# Substitutions in a minibinder against an EthD domain-containing protein

Our target is an EthD domain-containing protein from Pseudomonadota: MRGGRRASCLRLPIKWMTLMAKLVFFLKRKSDITPEQFREHYENSHVRLAQKYIGHLLTGYVRNYPTFAALDPSNVPAGTQPSPHDIGYDAITEMRVKDMAAIEEIGRIFNDPAIQPVLKADERKFLDDKATVMILCDERDTGVAFTQEPTTVLA

We start from this 86-residue minibinder: MSFASRFDAETGVWRLDGPITREEIEDLLAQLADGDPEEIFARLSERDLRRLFILLMMYFYNNPELRDPELQARIVEAYDRSLARR

This is the structural model for those sequences.
């Protein structure tokens, strides 16, 4: 009988679901620096500090800097052009981890008395740290390699 | 808004539905300071306990002037014991 392969050859185990945990940070720059200065400090200083202290816990570390915002025109004042920075944040940062235990360990490291002042001092050079929002995500990634073939129709 | 409002007297458990405000976190920290953190943690599901721990760690990180190192250590120790008993 043709029609072949109906089952996906890839199945995620229950433990795989916990390996897809993700922290997402919404970051706002200090009011007295430009987006370019914010980006430069983040990429050249803060990323390196984060990698030093928590990089061993990460399976992904991504900074997204908005470059364009599509806003509903009815929500902007007449005669204005929306800026990507009008969304209220200057970076959206993703930290992928293998499980919840890694997130807990990040929390412990962030509060270590030898580490916390170093990280916080660097953040205060470029962040409005009171505006930071962190969310915990259950990441679902379809991936491009898992596309199923269409069912063949018999003529 | 008080963290006490999240206690369901009929079930004996704390509910963490929806956003938790800064005022609720500060009320919870006062209760943890006055009482036994392990007793409060025992009334949370494991999932909610883990989420609460992350929230408390984020609060301490973002408010270093308000940290009480002794209370923080008690919270971490009680959290570890509460997880181990599950």
């Amino acid at each position: 009988m043709r029609g072949g392969r109906r089952a996906s050859c890839l199945r995620l185990p229950i433990k795989w679901m916990t390996l897809m945990a993700k922290l997402v940070f919404f970051l706002k720059r200090k009011s007295d620096i430009t987006p370019e200065q914010f980006r430069e400090h983040y990429e050249n200083s803060h990323v390196r500090l984060a990698q030093k202290y928590i990089g061993h816990l990460l399976t992904g570390y991504v900074r997204n800097y908005p470059t364009f915002a599509a806003l509903d025109p009815s929500n902007v004042p007449a005669g204005t052009q929306p800026s990507p920075h009008d969304i209220g944040y200057d970076a959206i940062t993703e930290m992928r981890v293998k499980d919840m235990a890694a997130i807990e360990e990040i929390g412990r490291i962030f509060n270590d008395p030898a580490i916390q002042p170093v990280l916080k001092a660097d953040e205060r050079k470029f962040l409005d740290d009171k505006a930071t929002v962190m969310i915990l995500c259950d990441e679902r990634d379809t991936g491009v390699a898992f596309t199923q073939e269409p069912t063949t129709v018999l003529a | 808004m008080s963290f006490a409002s999240r206690f369901d007297a009929e079930t004996g458990v704390w509910r963490l539905d929806g956003p938790i405000t800064r005022e609720e976190i500060e009320d919870l920290l006062a209760q943890l300071a006055d009482g036994d953190p392990e007793e409060i943690f025992a009334r949370l599901s494991e999932r909610d306990l883990r989420r609460l721990f992350i929230l408390l760690m984020m609060y301490f990180y973002n408010n270093p002037e308000l940290r009480d190192p002794e209370l923080q250590a008690r919270i971490v120790e009680a959290y570890d014991r509460s997880l181990a008993r599950r």

All structures here are predicted, and every change in binding is a computational model's judgment of those structures, not a measurement.

Trial 1. We begin with Y61E, in binder helix 3, and computed binding goes down sharply. Tyr61 lies against the target's Phe110, Gln116, Leu119, Lys120 and Glu123, hydrogen-bonds to Glu123, and makes backbone hydrogen bonds with Asn111 and Gln116. With glutamate, the binder can no longer be placed reliably. A smaller, charged side chain probably covers this surface poorly and may repel Glu123. The starting design remains the parent sequence, the best so far, on which the next trial builds.

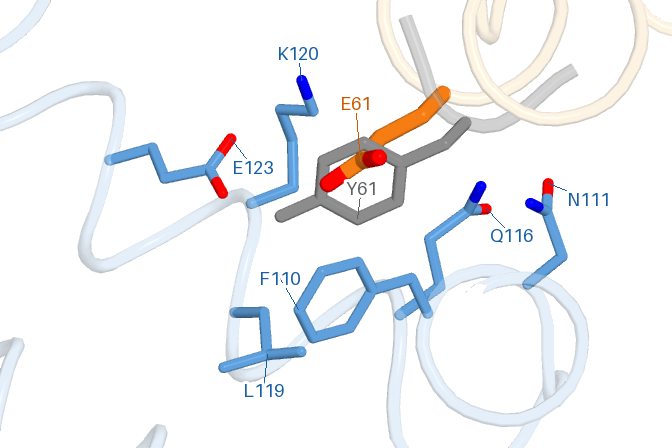
Y61E, with the old side chain in gray, the new one in orange, and target residues including Phe110, Leu119 and Glu123 in blue. Here and below, any dashes link polar atoms that lie close in one sampled model; the discussion ignores those that don't recur across predictions.

Trial 2. Y79D, in helix 4, leaves computed binding about the same. Tyr79 touches the target's Glu104 and hydrogen-bonds to it. Aspartate instead forms a salt bridge with the target's Arg108 but puts its negative charge near Glu104, so gains and losses may cancel. We keep tyrosine.

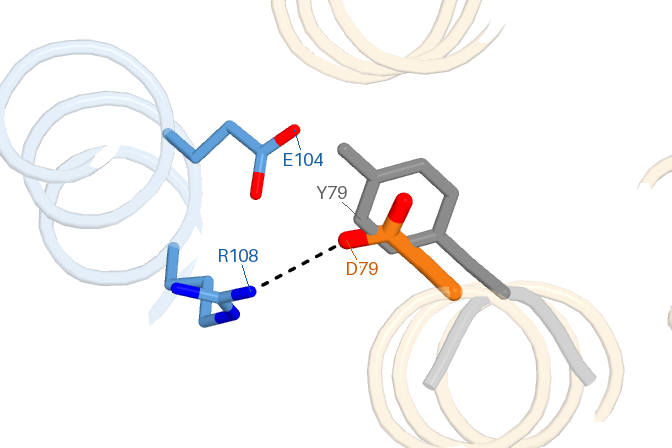
Y79D beside the target's Glu104 and Arg108.

Trial 3. For M58F, in helix 3, the predicted effect is positive. Methionine contacts the target's Met134, while phenylalanine reaches both Met134 and Phe25, on the target's strands. The binder's Ile54 also gains contact with target Met100. The broad, rigid ring plausibly fills this hydrophobic patch better, and M58F enters the parent sequence.

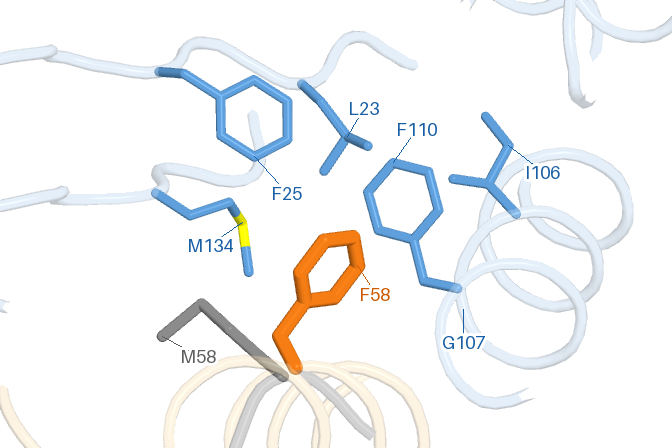
M58F among target residues including Phe25, Phe110 and Met134.

Trial 4. Q72N, in helix 4, is computed to be roughly neutral. Gln72 rests against the target's Asn111, whereas the shorter asparagine makes no lasting contact, and the binder's Pro64 loses touch with target Lys120. Neither contact seems to contribute much, and the substitution is not kept.

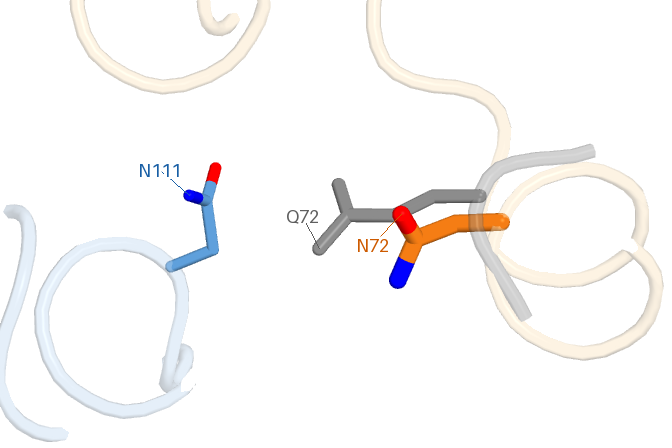
Q72N near the target's Asn111.

Trial 5. With M57H, in helix 3, the modelled interaction gets weaker. Both residues sit against the target's Gly107 and make a backbone hydrogen bond with Asn111. Elsewhere, binder Tyr61 gains a backbone hydrogen bond with target Gln116, and binder Pro64 loses contact with Lys120. These shifts do not clearly explain the result. Perhaps flexible, nonpolar methionine fits over a glycine better than a polar ring does. Met57 stays.

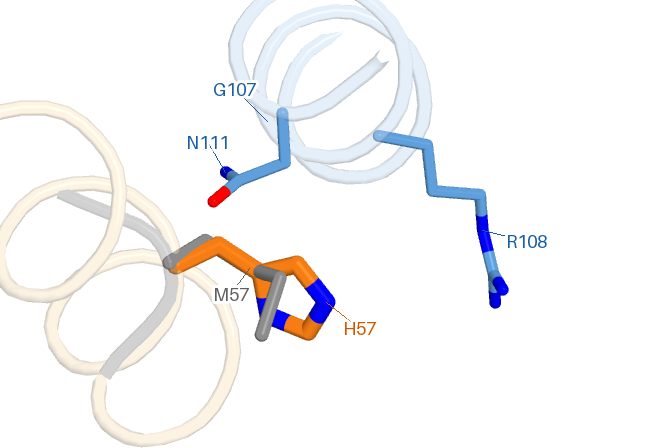
M57H with the target's Gly107, Arg108 and Asn111.

Trial 6. Y79F is expected to help. Removing the hydroxyl costs the hydrogen bond to the target's Glu104, but the ring still lies against that residue, and the binder's Arg50 now does too. A hydrogen bond must compete with water, so this one may be worth less than the adjusted packing. We carry Phe79 forward.

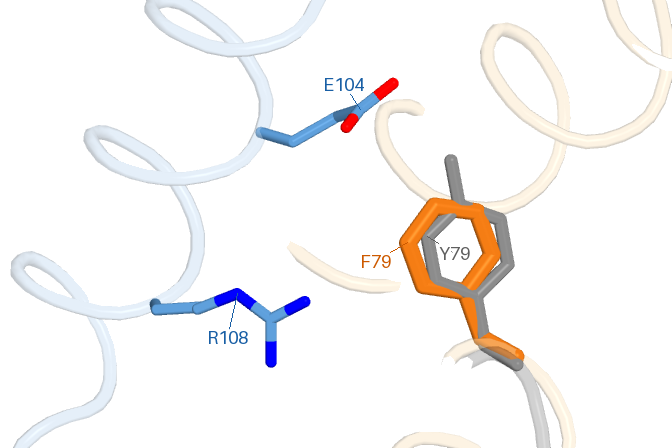
Y79F beside the target's Glu104 and Arg108.

Trial 7. P64Q, in the loop after helix 3, makes little predicted difference. Proline only grazes the target's Gln116 and Arg124, while glutamine settles against Gln116 and hydrogen-bonds to it. The cost of replacing a rigid residue with a flexible one may offset that gain. The parent sequence keeps proline.

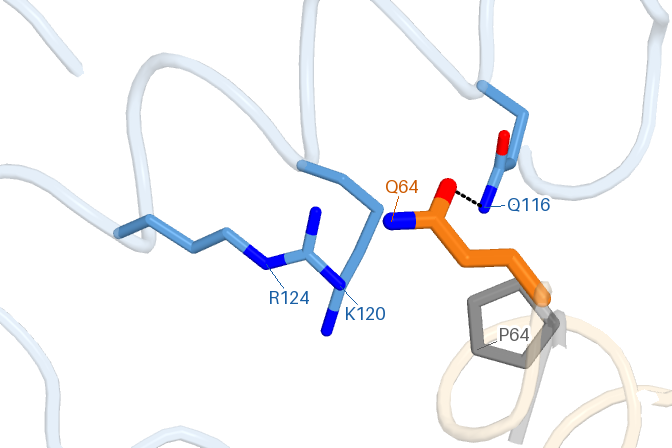
P64Q near the target's Gln116, Lys120 and Arg124.

Trial 8. Computed binding holds about level with R50W, in helix 3. Tryptophan preserves arginine's packing against the target's Met100 and Glu104 but gives up the salt bridge to Glu104. Among other shifts, binder Tyr61 and Pro64 gain contacts with target Gln116, while binder Phe53 loses Arg108 and binder Asp80 comes near the like-charged Glu104. The changes appear to balance, and Arg50 remains.

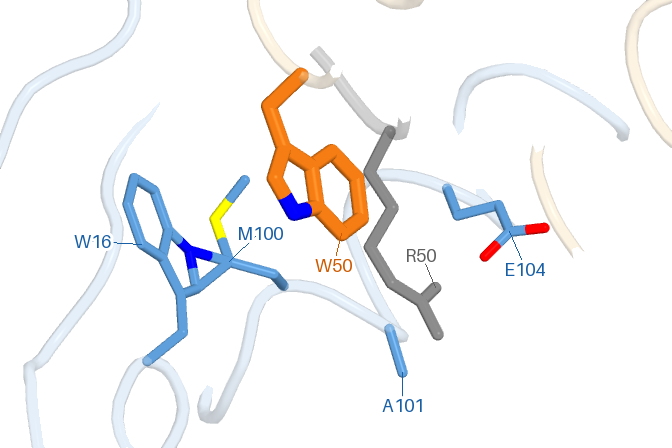
R50W with the target's Trp16, Met100, Ala101 and Glu104.

Trial 9. I54L, also in helix 3, is expected neither to help nor to hurt. Isoleucine touches the target's Met100, Ile103 and Glu104. Leucine keeps Ile103 but trades the others for Met134 and Leu136 on a strand, apparently an even exchange of packing. The parent sequence is unchanged.

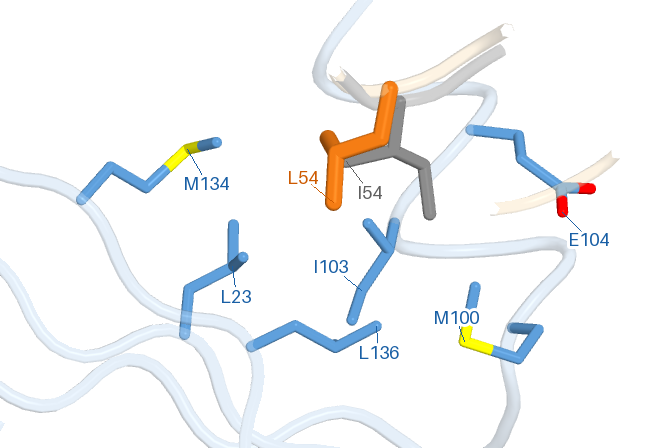
I54L among target residues including Ile103, Met134 and Leu136.

Trial 10. For F79W, the predicted effect is about neutral. Either ring leans on the target's Glu104, and the larger one finds no new partner, which suggests that extra aromatic surface goes unused here. We stay with phenylalanine.

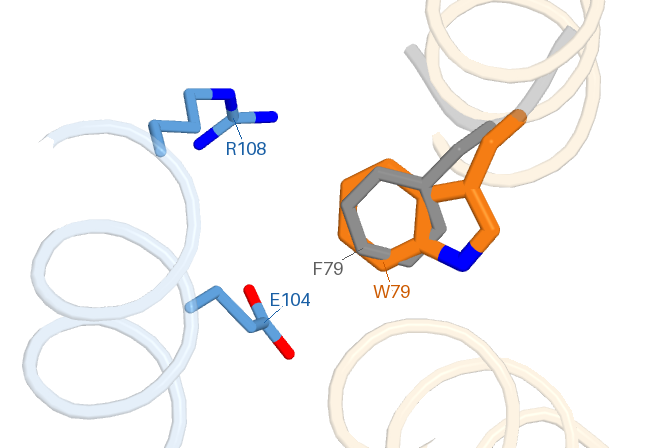
F79W beside the target's Glu104 and Arg108.

Trial 11. Y61L is computed to be strongly unfavorable. Tyrosine spans the target from Phe110 to Glu123, whereas leucine yields no dependable model of the complex. Since both glutamate and leucine fare badly, the site probably needs tyrosine's long, flat ring, its hydrogen bond to Glu123, or both. We retain Tyr61.

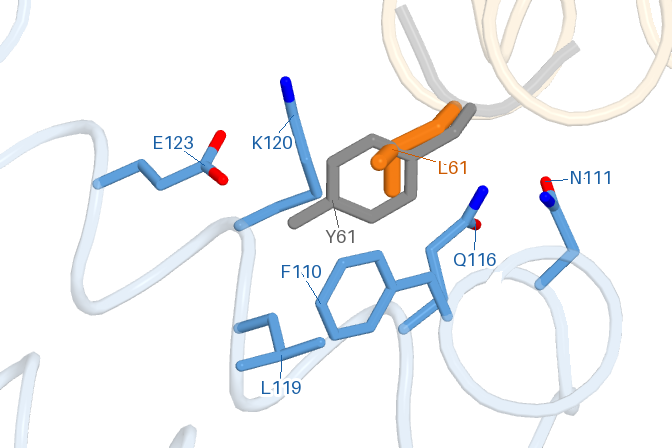
Y61L among target residues including Phe110, Leu119 and Glu123.

Trial 12. F53Y, in helix 3, is expected to hurt. Phenylalanine lies against the target's Glu104 and Arg108, but tyrosine keeps only Glu104. The added hydroxyl may displace the ring from the arginine or be costly to bury. Phe53 is kept.

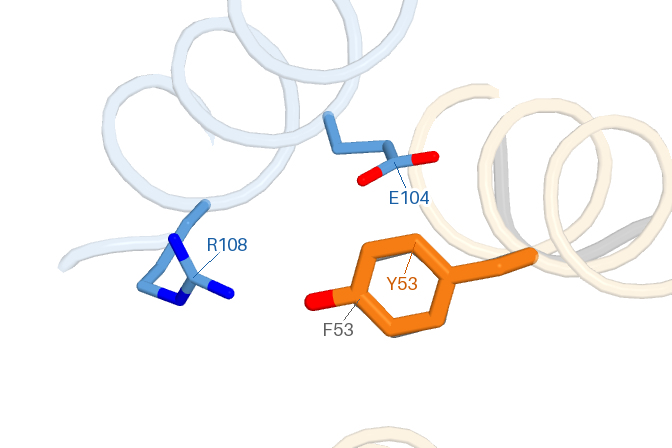
F53Y with the target's Glu104 and Arg108.

Trial 13. With I54K/F79Q, the modelled interaction gets much weaker. In the parent sequence, Ile54 contacts the target's Met100, Ile103 and Glu104, and Phe79 also meets Glu104. The variant has no trustworthy bound arrangement. A charge in largely hydrophobic surroundings could be responsible, as could the loss of the ring, but we cannot separate the two. Neither substitution is adopted.

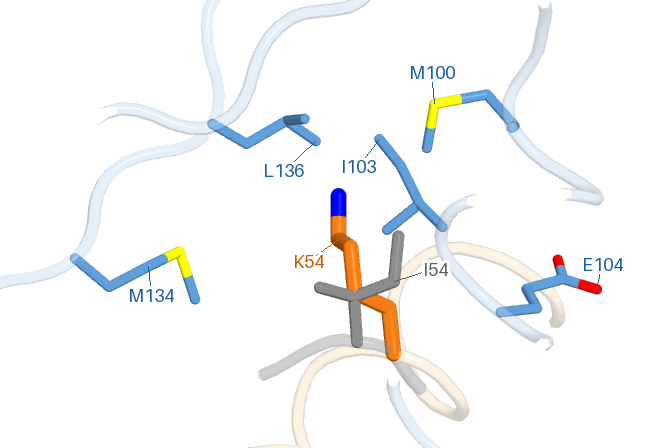
I54K among target residues including Met100, Ile103 and Glu104.

Trial 14. Y61E comes up again, now alongside Phe58 and Phe79, and the predicted effect is strongly negative. As before, replacing the tyrosine that lies along the target's Phe110, Leu119 and Glu123 leaves the binder's position uncertain. The gains elsewhere evidently cannot compensate, so tyrosine stays.

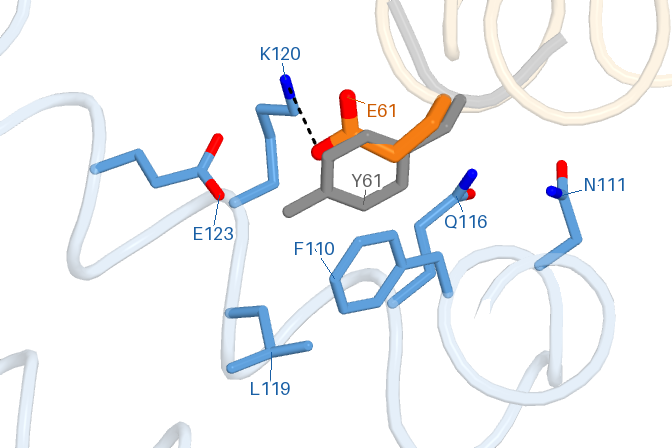
Y61E with target residues including Phe110, Lys120 and Glu123.

Trial 15. I54V makes computed binding go up. Valine, one carbon smaller, keeps the target's Ile103 and Glu104 and lets go of Met100. The contacts alone do not explain the gain. Given that leucine makes no difference, a more compact hydrophobic residue may simply let the helix sit more comfortably. Val54 joins the parent sequence.

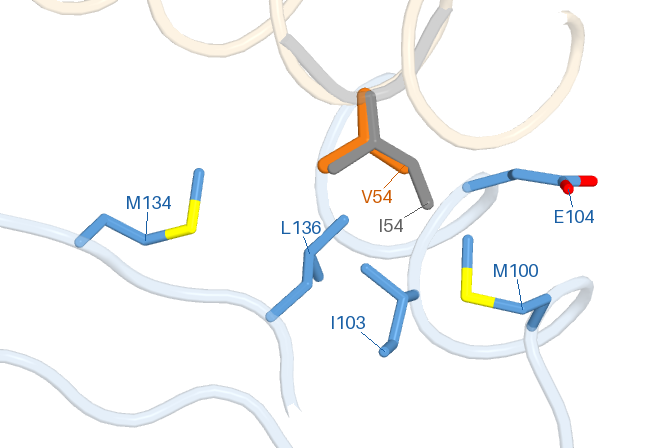
I54V among target residues including Met100, Ile103 and Glu104.

Trial 16. W14Y/N62Q is computed to be favorable. Position 14, in a binder loop, has no persistent target contact with either residue. In helix 3, Gln62 preserves asparagine's hydrogen bond to the target's Lys120 and its backbone hydrogen bond with Lys130, and adds a bond to the backbone of Asp129. Glutamine's longer reach is a plausible explanation, but neither substitution is tested alone, so the credit belongs to the pair. Both are kept.

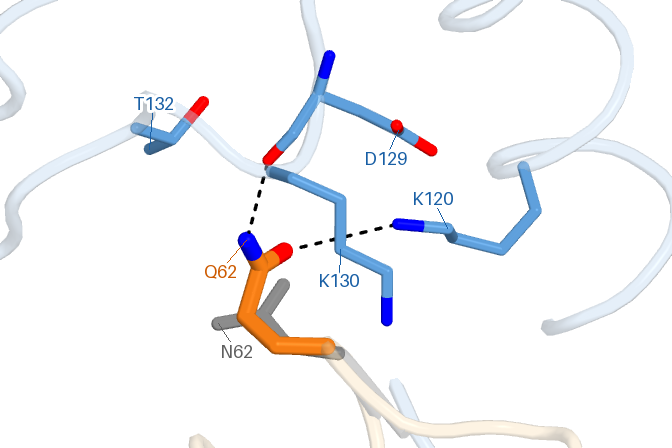
N62Q with the target's Lys120, Asp129, Lys130 and Thr132.

The best design overall carries W14Y/I54V/M58F/N62Q/Y79F, has a confidently modelled interface, and is predicted to bind far better than the start.

Its sequence is: MSFASRFDAETGVYRLDGPITREEIEDLLAQLADGDPEEIFARLSERDLRRLFVLLMFYFYQNPELRDPELQARIVEAFDRSLARR

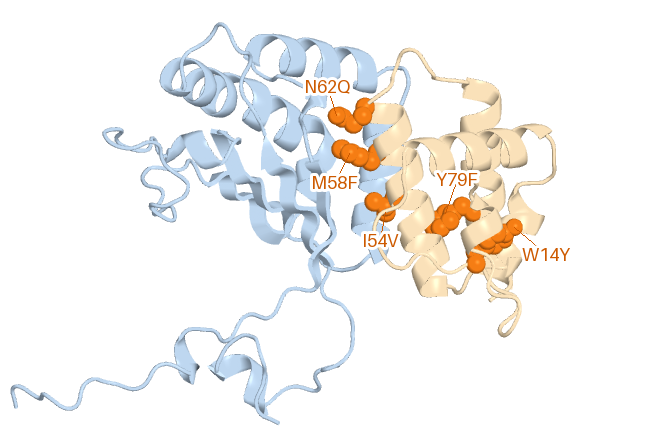
The whole final complex, with the target in pale blue, the binder in pale orange, and side chains that differ from the start as orange spheres.

So what does this target want from a binder? The predictions favor an interface carried by helix 3, with tyrosine at position 61 lying along the target's helical surface and bonding to Glu123. They favor hydrophobic side chains sized to their sites: phenylalanine at 58 against target Met134, compact valine at 54 against Ile103, and methionine at 57 over Gly107. Even beside the target's charged Glu104, they prefer phenylalanine to tyrosine at binder positions 53 and 79, with tryptophan about as good at 79.

Around this core, the favored design places polar residues. Gln62 reaches the target's Lys120, Asp129 and Lys130, though its benefit is seen only together with Tyr14. The binder's Arg50 and Asp80 form salt bridges with target Glu104 and Arg108, although tryptophan can stand in at 50, and the substitutions tried at 64 and 72 matter little. The predictions argue against histidine at 57, tyrosine at 53, lysine at 54 combined with glutamine at 79, and replacing Tyr61 with either glutamate or leucine.